User: A tryptophan on a helix of DNA polymerase III subunit psi stands out at the site this nanobody is modelled against.

Target: MTTRRDWQLQQLGITQWSLRRPGALQGEIAISIPAHIRLVMVAEEPPALTEPLVSDILRALTLTPDQVLQVTPERVAMLPQGSRCNSWRLGTEEPLLLEGAQVTTPGLDELRANPAARAALWQQICTHEHDFFPSRE

Starting nanobody: EVQLVESGGGLVQPGGSLTLSCAASGFTLSSYANAWYRQAPGKKRELVAGILRRGITLYMDSVKGRFTISRDNAKNSVYLQMNSLRAEDTAVYYCAAHSSTEEGLSYWGQGTLVTVSS

Predicted structure:
């Protein structure tokens, strides 16, 4: 027994078994999703959350900026795979193994300029409304 | 029978106003997200305004400040108040109700024509 940490890892044999599962291996230790986060935004160049179009979309989802975690596509693999959190892939189609609603849009410039892209976003929000706004019923 | 019926379209001069109405029967409109879409000739259908189940609204940029979506739950109806109309607002306007993830879970009306012309 070389260290206390080595002994503690040995006691967590269940964790080692869980890390071998598909999905769990990519979500380990480098990035956690804090409990107050309600949306993971994936973007190559994450915009300011105060950007007017972004702010409008967050308002429609009843989110405040402090509830949004922004990551780049390179860091997606570091997320806890299989975790439940809604997500928005902005200008990227990087695979994202989170549970919950996943909406995908083109980048912000195209989203501003293209009415079909905005309609597609709205339809995705409507399709996933139960995940964004759970029924109180 | 599930039905959405639009009304209130017509011919109007630039700068004028119209109110579009959409009455639902056979289901409760407020249990769904509601929206107005439009389709001009030769163009793709586009979202104009939406209202979520919780009453939160969204608008396309070109209609912000000119159009207002609202819903009257007692009348099972959704409305689009259109002010300061422009020629580019000419289109067939469709009411829609969107439910959860399944294909075909959107209910659509047959549309009402709005023509903005001098």
């Amino acid at each position: 027994m070389t260290t206390r940490r080595d002994w503690q890892l040995q006691q967590l044999g269940i964790t080692q078994w869980s890390l071998r599962r598909p999905g769990a291996l990519q979500g380990e230790i480098a990035i956690s999703i804090p409990a107050h986060i309600r949306l993971v935004m994936v973007a190559e160049e994450p915009p300011a959350l105060t950007e007017p179009l972004v702010s409008d979309i967050l308002r429609a989802l009843t989110l405040t900026p402090d509830q949004v975690l922004q990551v780049t596509p390179e860091r997606v693999a570091m997320l806890p795979q299989g975790s439940r959190c809604n997500s928005w892939r902005l200008g990227t189609e990087e695979p994202l193994l989170l549970e919950g609603a996943q909406v995908t849009t083109p980048g912000l410039d195209e989203l501003r300029a293209n009415p079909a892209a905005r309609a597609a976003l709205w339809q995705q929000i409507c399709t996933h409304e139960h995940d964004f706004f759970p029924s109180r019923e | 029978e599930v039905q959405l019926v639009e009304s209130g379209g017509g011919l109007v001069q630039p700068g004028g106003s119209l109110t579009l109405s959409c009455a639902a029967s056979g289901f409760t409109l407020s249990s769904y997200a509601n929206a107005w879409y439009r389709q001009a000739p030769g163009k793709k259908r586009e979202l104009v305004a939406g209202i979520l189940r919780r009453g939160i609204t969204l608008y396309m940029d070109s209609v912000k400040g000119r159009f207002t979506i609202s819903r009257d739950n007692a009348k099972n109806s959704v409305y689009l108040q259109m002010n300061s109309l422009r020629a580019e607002d000419t289109a067939v306007y469709y009411c829609a109700a969107h439910s959860s993830t399944e294909e075909g879970l959107s209910y659509w009306g047959q549309g009402t024509l709005v023509t903005v012309s001098s």

How do they meet?

Model: That tryptophan, Trp122, lies against the binder's Ala35, Leu47, Leu52 and Leu58, numbered sequentially rather than by an antibody scheme. Binder Arg53 and Lys64 form salt bridges with target Glu129 and Asp56, respectively. All structures and binding effects here are computed, not measured. Each mutant is compared with the template, the best design so far.

User: Is L58N enhancing, neutral or detrimental for affinity?

Model: Detrimental, by prediction. Leu58 in CDR2 rests against target Ala60 and Trp122, and the mutant has no reliable pose. A polar amide probably suits this nonpolar patch poorly.

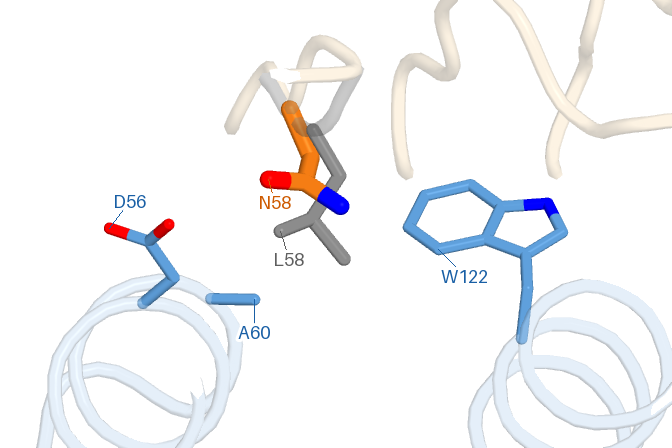
L58N, with the old side chain gray, the new one orange, and target Asp56, Ala60 and Trp122 blue. Each close-up shows one of several predicted models, with close polar atoms joined by dashes; the description keeps to bonds found in a majority of the models.

User: I need a binder at least as good as the template. Does L52V clear that bar?

Model: No, it is predicted to fall short. Leu52 in CDR2 contacts target Trp122, Ile125 and Phe133. With valine the placement is uncertain, perhaps because it is too short to span them.

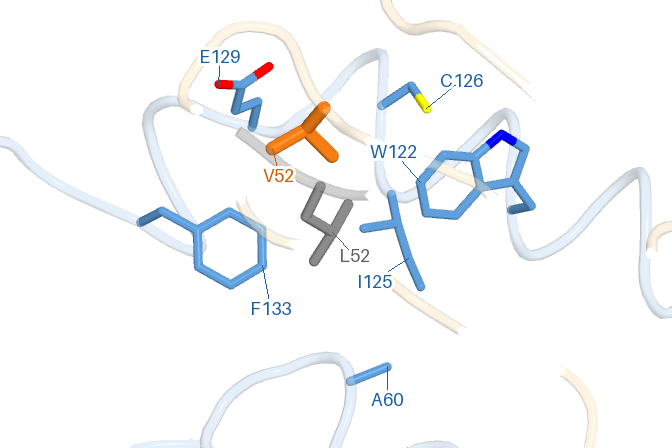
L52V beside target Trp122, Ile125 and Phe133.

User: I only have budget for mutants that improve binding. Does A33Y qualify?

Model: It doesn't; predicted binding goes down. Ala33 in CDR1 sits against target Cys126, where a tyrosine ring may not fit. No dependable complex emerges.

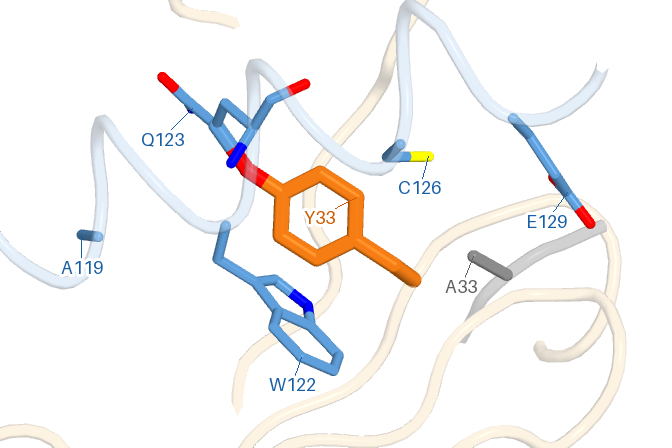
A33Y beside target Trp122 and Cys126.

User: Is L52Y worse at binding than the template?

Model: Yes, it is predicted to be worse, with no clear pose. Since valine also loses, the space between target Trp122, Ile125 and Phe133 seems to suit leucine's size and shape.

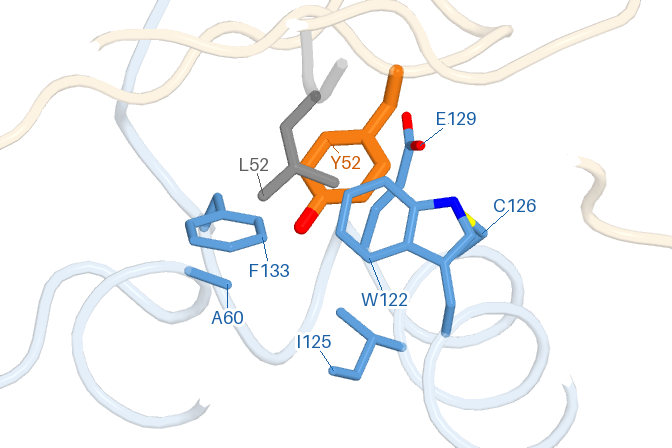
L52Y beside target Trp122, Ile125 and Phe133.

User: How would you classify A33R?

Model: Detrimental to predicted affinity. A long, charged side chain replaces the methyl against target Cys126, and the binder's position becomes doubtful. As with tyrosine, crowding is plausible.

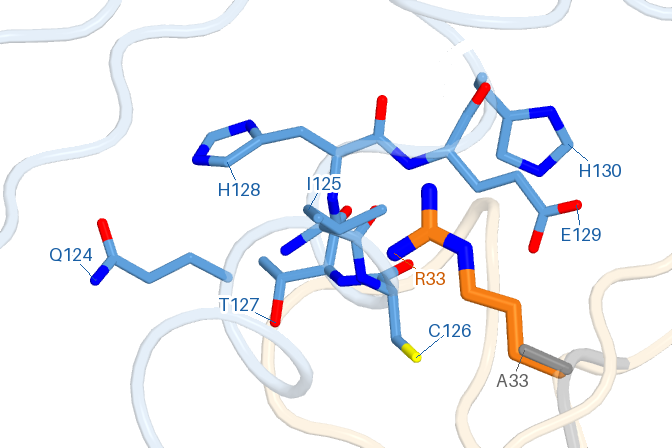
A33R laid onto the template's pose, near target Cys126 and Glu129.

User: Does I51P at least match the template?

Model: No, its computed binding falls short, without a trustworthy pose. Ile51 in CDR2 only grazes target Trp122, so the cause may be internal: proline removes a backbone hydrogen-bond donor and could distort the strand carrying binder Leu52.

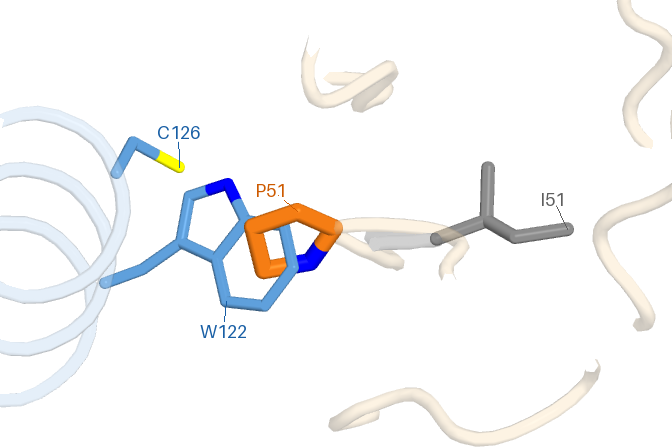
I51P laid onto the template's pose, near target Trp122 and Cys126.

User: Does A35Y qualify as an improvement?

Model: It doesn't; expected binding drops. Ala35 in CDR1 lies against target Trp122, and the mutant cannot be placed reliably. Alanine probably leaves room for the indole that tyrosine would take up.

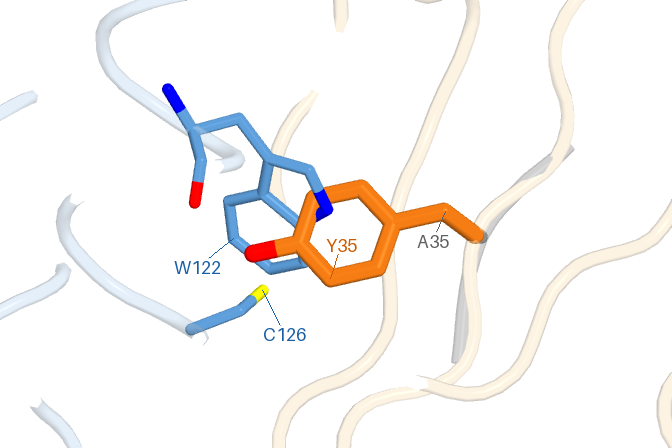
A35Y laid onto the template's pose, near target Trp122 and Cys126.

User: Is S100I a weaker binder than the template?

Model: Yes, as modelled. Ser100 in CDR3 brushes target Cys126, Thr127 and His130, while isoleucine leaves the pose unresolved. This fairly polar edge may disfavor a bulky hydrophobic group.

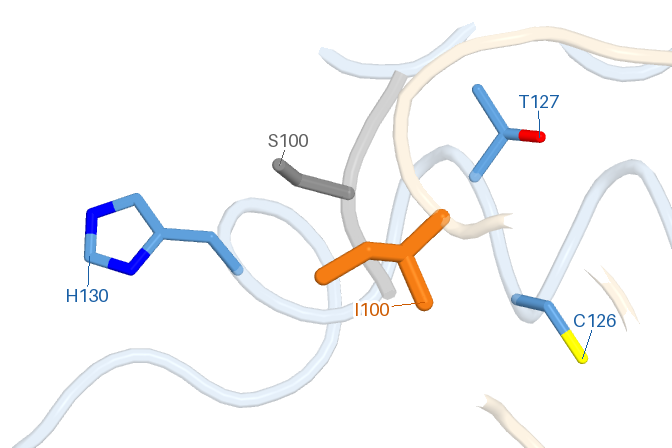
S100I beside target Cys126, Thr127 and His130.

User: Is A33G enhancing, neutral or detrimental?

Model: Strongly enhancing, by prediction, so this mutant becomes the template. Glycine keeps only a light touch on target Cys126, but binder Tyr37, Leu52 and Arg54 gain contacts with target Ala119, Cys126 and Glu129, respectively, while binder Leu47 leaves Ala119. Removing the methyl seems to let the surfaces settle together, which fits the losses with tyrosine and arginine.

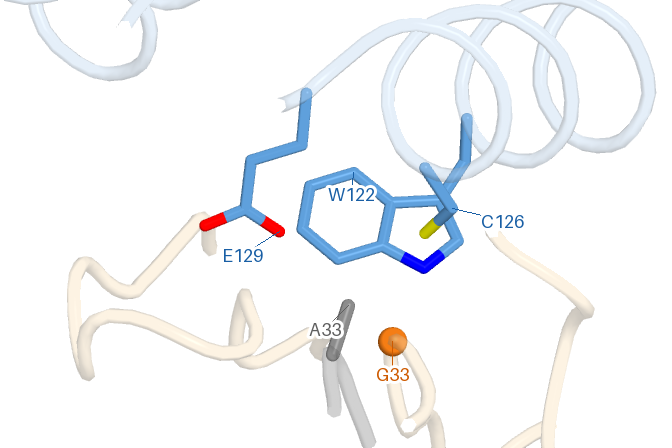
A33G beside target Trp122, Cys126 and Glu129.

User: Does R54G clear the bar this template sets?

Model: No, it is predicted to fall far short. Glycine keeps this CDR2 position's backbone hydrogen bond to target Glu129 but loses the packing against Glu129 and Phe133. The salt bridge from binder Glu46 to target Arg118 also goes, as do contacts from binder Ile56 to Ala60 and Leu58 to Asp56. The arginine may steady the wider interface.

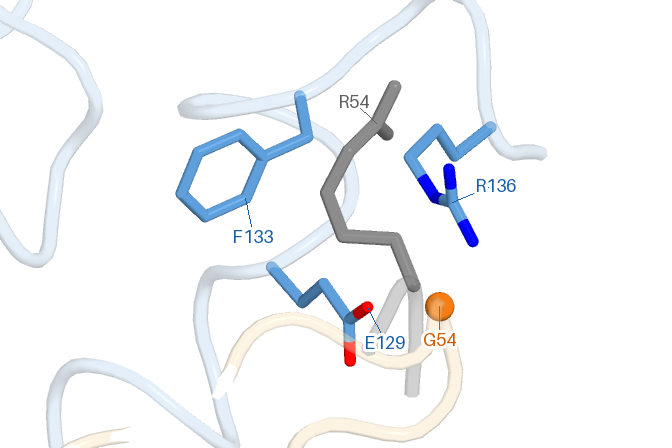
R54G beside target Glu129, Phe133 and Arg136.

User: Does H98A earn a place in my budget?

Model: It doesn't; predicted binding drops sharply. His98 in CDR3 meets target Gln123 and Cys126. Alanine probably cannot reach them, and no convincing pose remains.

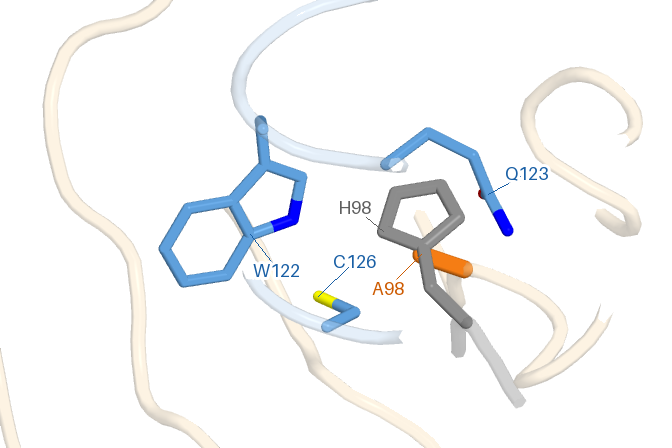
H98A beside target Trp122, Gln123 and Cys126.

User: Is I56R worse than the template?

Model: Yes, far worse in the prediction. Ile56 in CDR2 contacts target Ala60 and Phe133, whereas the mutant's placement is uncertain. Arginine's length and charge likely suit that nonpolar spot poorly.

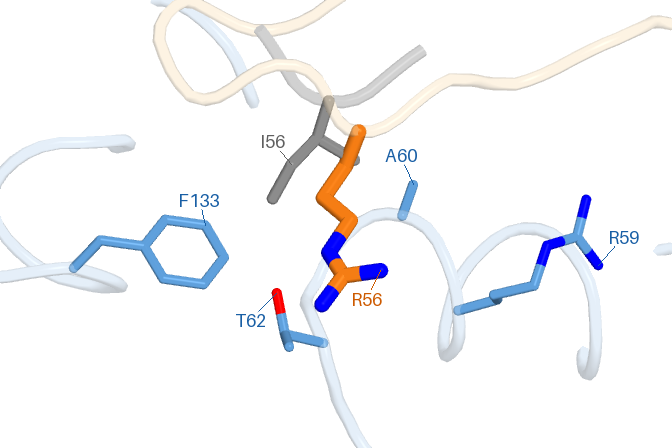
I56R beside target Arg59, Ala60 and Phe133.

User: How does L58H classify?

Model: Strongly detrimental to computed affinity. Binder Leu58 now touches target Asp56, Ile57, Ala60 and Trp122. Histidine keeps only Ala60 and Trp122, and binder Arg54 loses its packing on Glu129. As with asparagine, a more polar group seems a poor replacement.

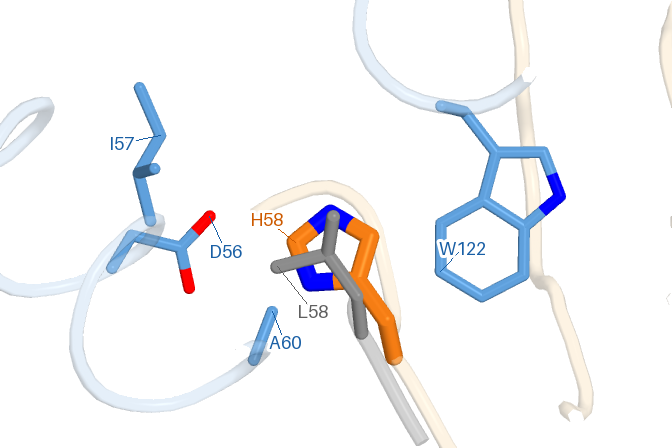
L58H beside target Asp56, Ile57, Ala60 and Trp122.

User: Is S100T at least as good as the template?

Model: No, it is predicted to fall short. Threonine presses against target Cys126, where serine only skims Cys126 and Thr127. The contacts don't explain the loss, though isoleucine is also beta-branched and also loses.

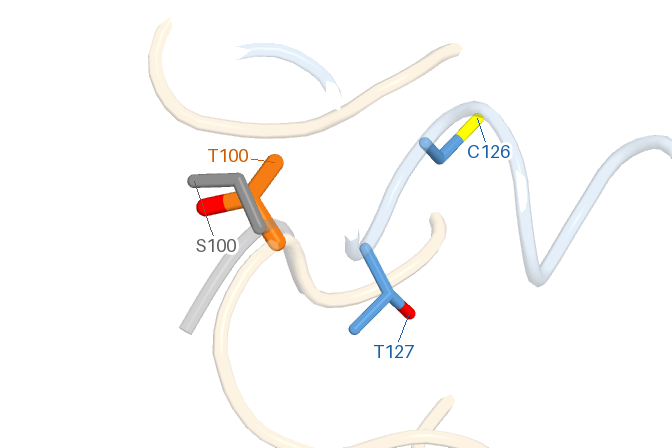
S100T beside target Cys126 and Thr127.

User: Does I56P qualify for the budget?

Model: It qualifies; predicted binding goes up, and the substitution joins A33G in the template. Proline touches target Ala60 and Phe133 just as isoleucine does, so the contacts give no reason. Its compactness may suit this part of CDR2.

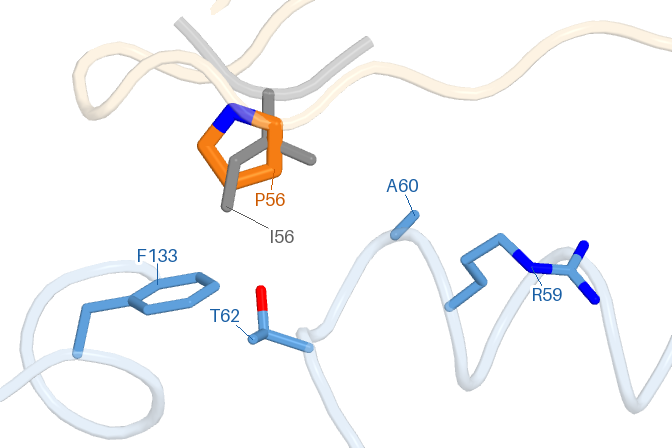
I56P beside target Ala60, Thr62 and Phe133.

User: With Pro56 in place, does L58H bind worse than the template?

Model: Yes, the prediction is again far worse. Histidine holds target Ala60 and Trp122 but gives up Asp56 and Ile57, and binder Ala35 loses Trp122. The preference for leucine holds in both backgrounds.

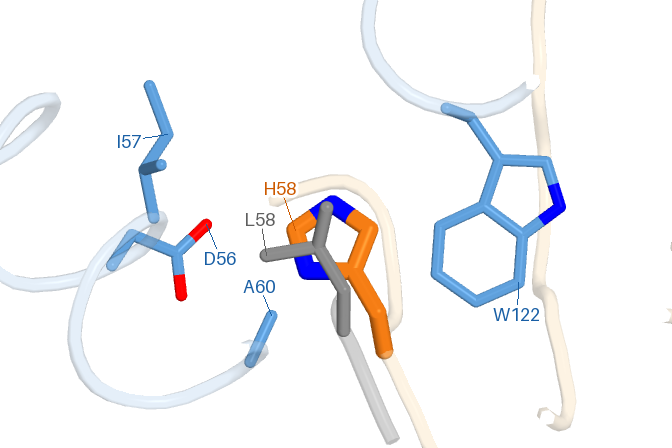
L58H with target Asp56, Ile57, Ala60 and Trp122.

User: Is P56A enhancing, neutral or detrimental?

Model: Neutral, by prediction, so proline stays. Alanine loses target Phe133 and scarcely reaches Ala60, at no evident cost. This suggests that small size matters more here than proline's ring or those contacts.

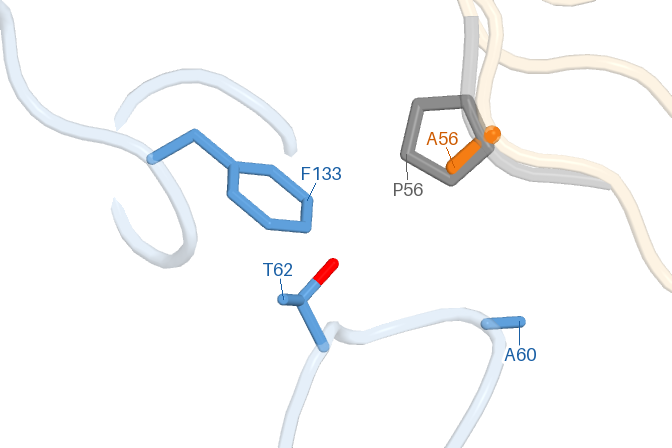
P56A beside target Ala60, Thr62 and Phe133.

User: Does E103P meet the template's standard?

Model: Yes, it about matches it in predicted binding, and the template keeps Glu103. Either residue at this CDR3 position lies against target Thr127, so the charge appears dispensable.

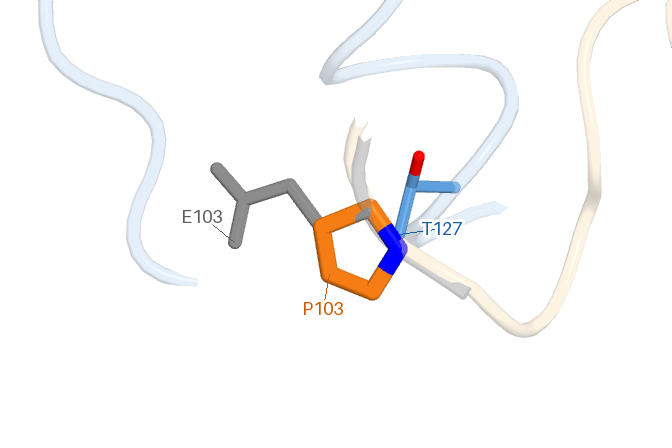
E103P beside target Thr127.

User: Which design is best overall?

Model: A33G+I56P, which has a confidently modelled interface and is predicted to bind far better than the start.

Its sequence: EVQLVESGGGLVQPGGSLTLSCAASGFTLSSYGNAWYRQAPGKKRELVAGILRRGPTLYMDSVKGRFTISRDNAKNSVYLQMNSLRAEDTAVYYCAAHSSTEEGLSYWGQGTLVTVSS

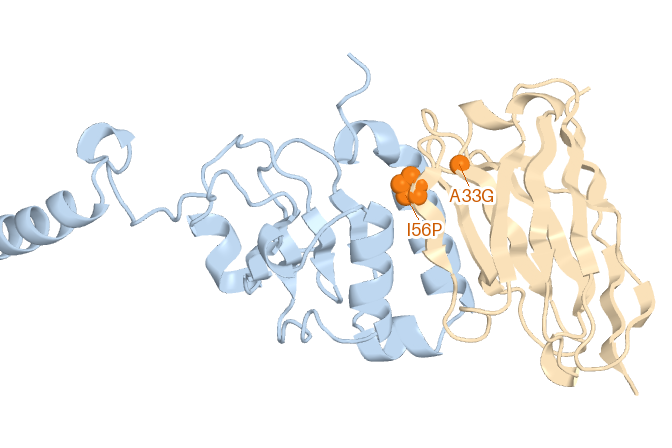
The whole complex, with the target pale blue, the binder pale orange and A33G+I56P as orange spheres.

User: What does this target want from a binder?

Model: The predictions favor a close, nonpolar fit around target Trp122, with binder Leu52 reaching Ile125 and Phe133, and binder Leu58 reaching Ile57 and Ala60. They also favor keeping binder Arg54 against target Glu129 and Phe133, and binder His98 against Gln123 and Cys126. Binder Glu46, Arg53 and Lys64 add modelled salt bridges, though no substitution tests them.

Elsewhere on the binder, small residues fare best: glycine at 33, alanine at 35, proline or alanine at 56, and serine at 100. Position 103 accepts glutamate or proline. The predictions argue against bulk at 33 or 35, proline at 51, valine or tyrosine at 52, arginine at 56, polar residues at 58, beta-branching at 100, and cutting back the side chains at 54 or 98.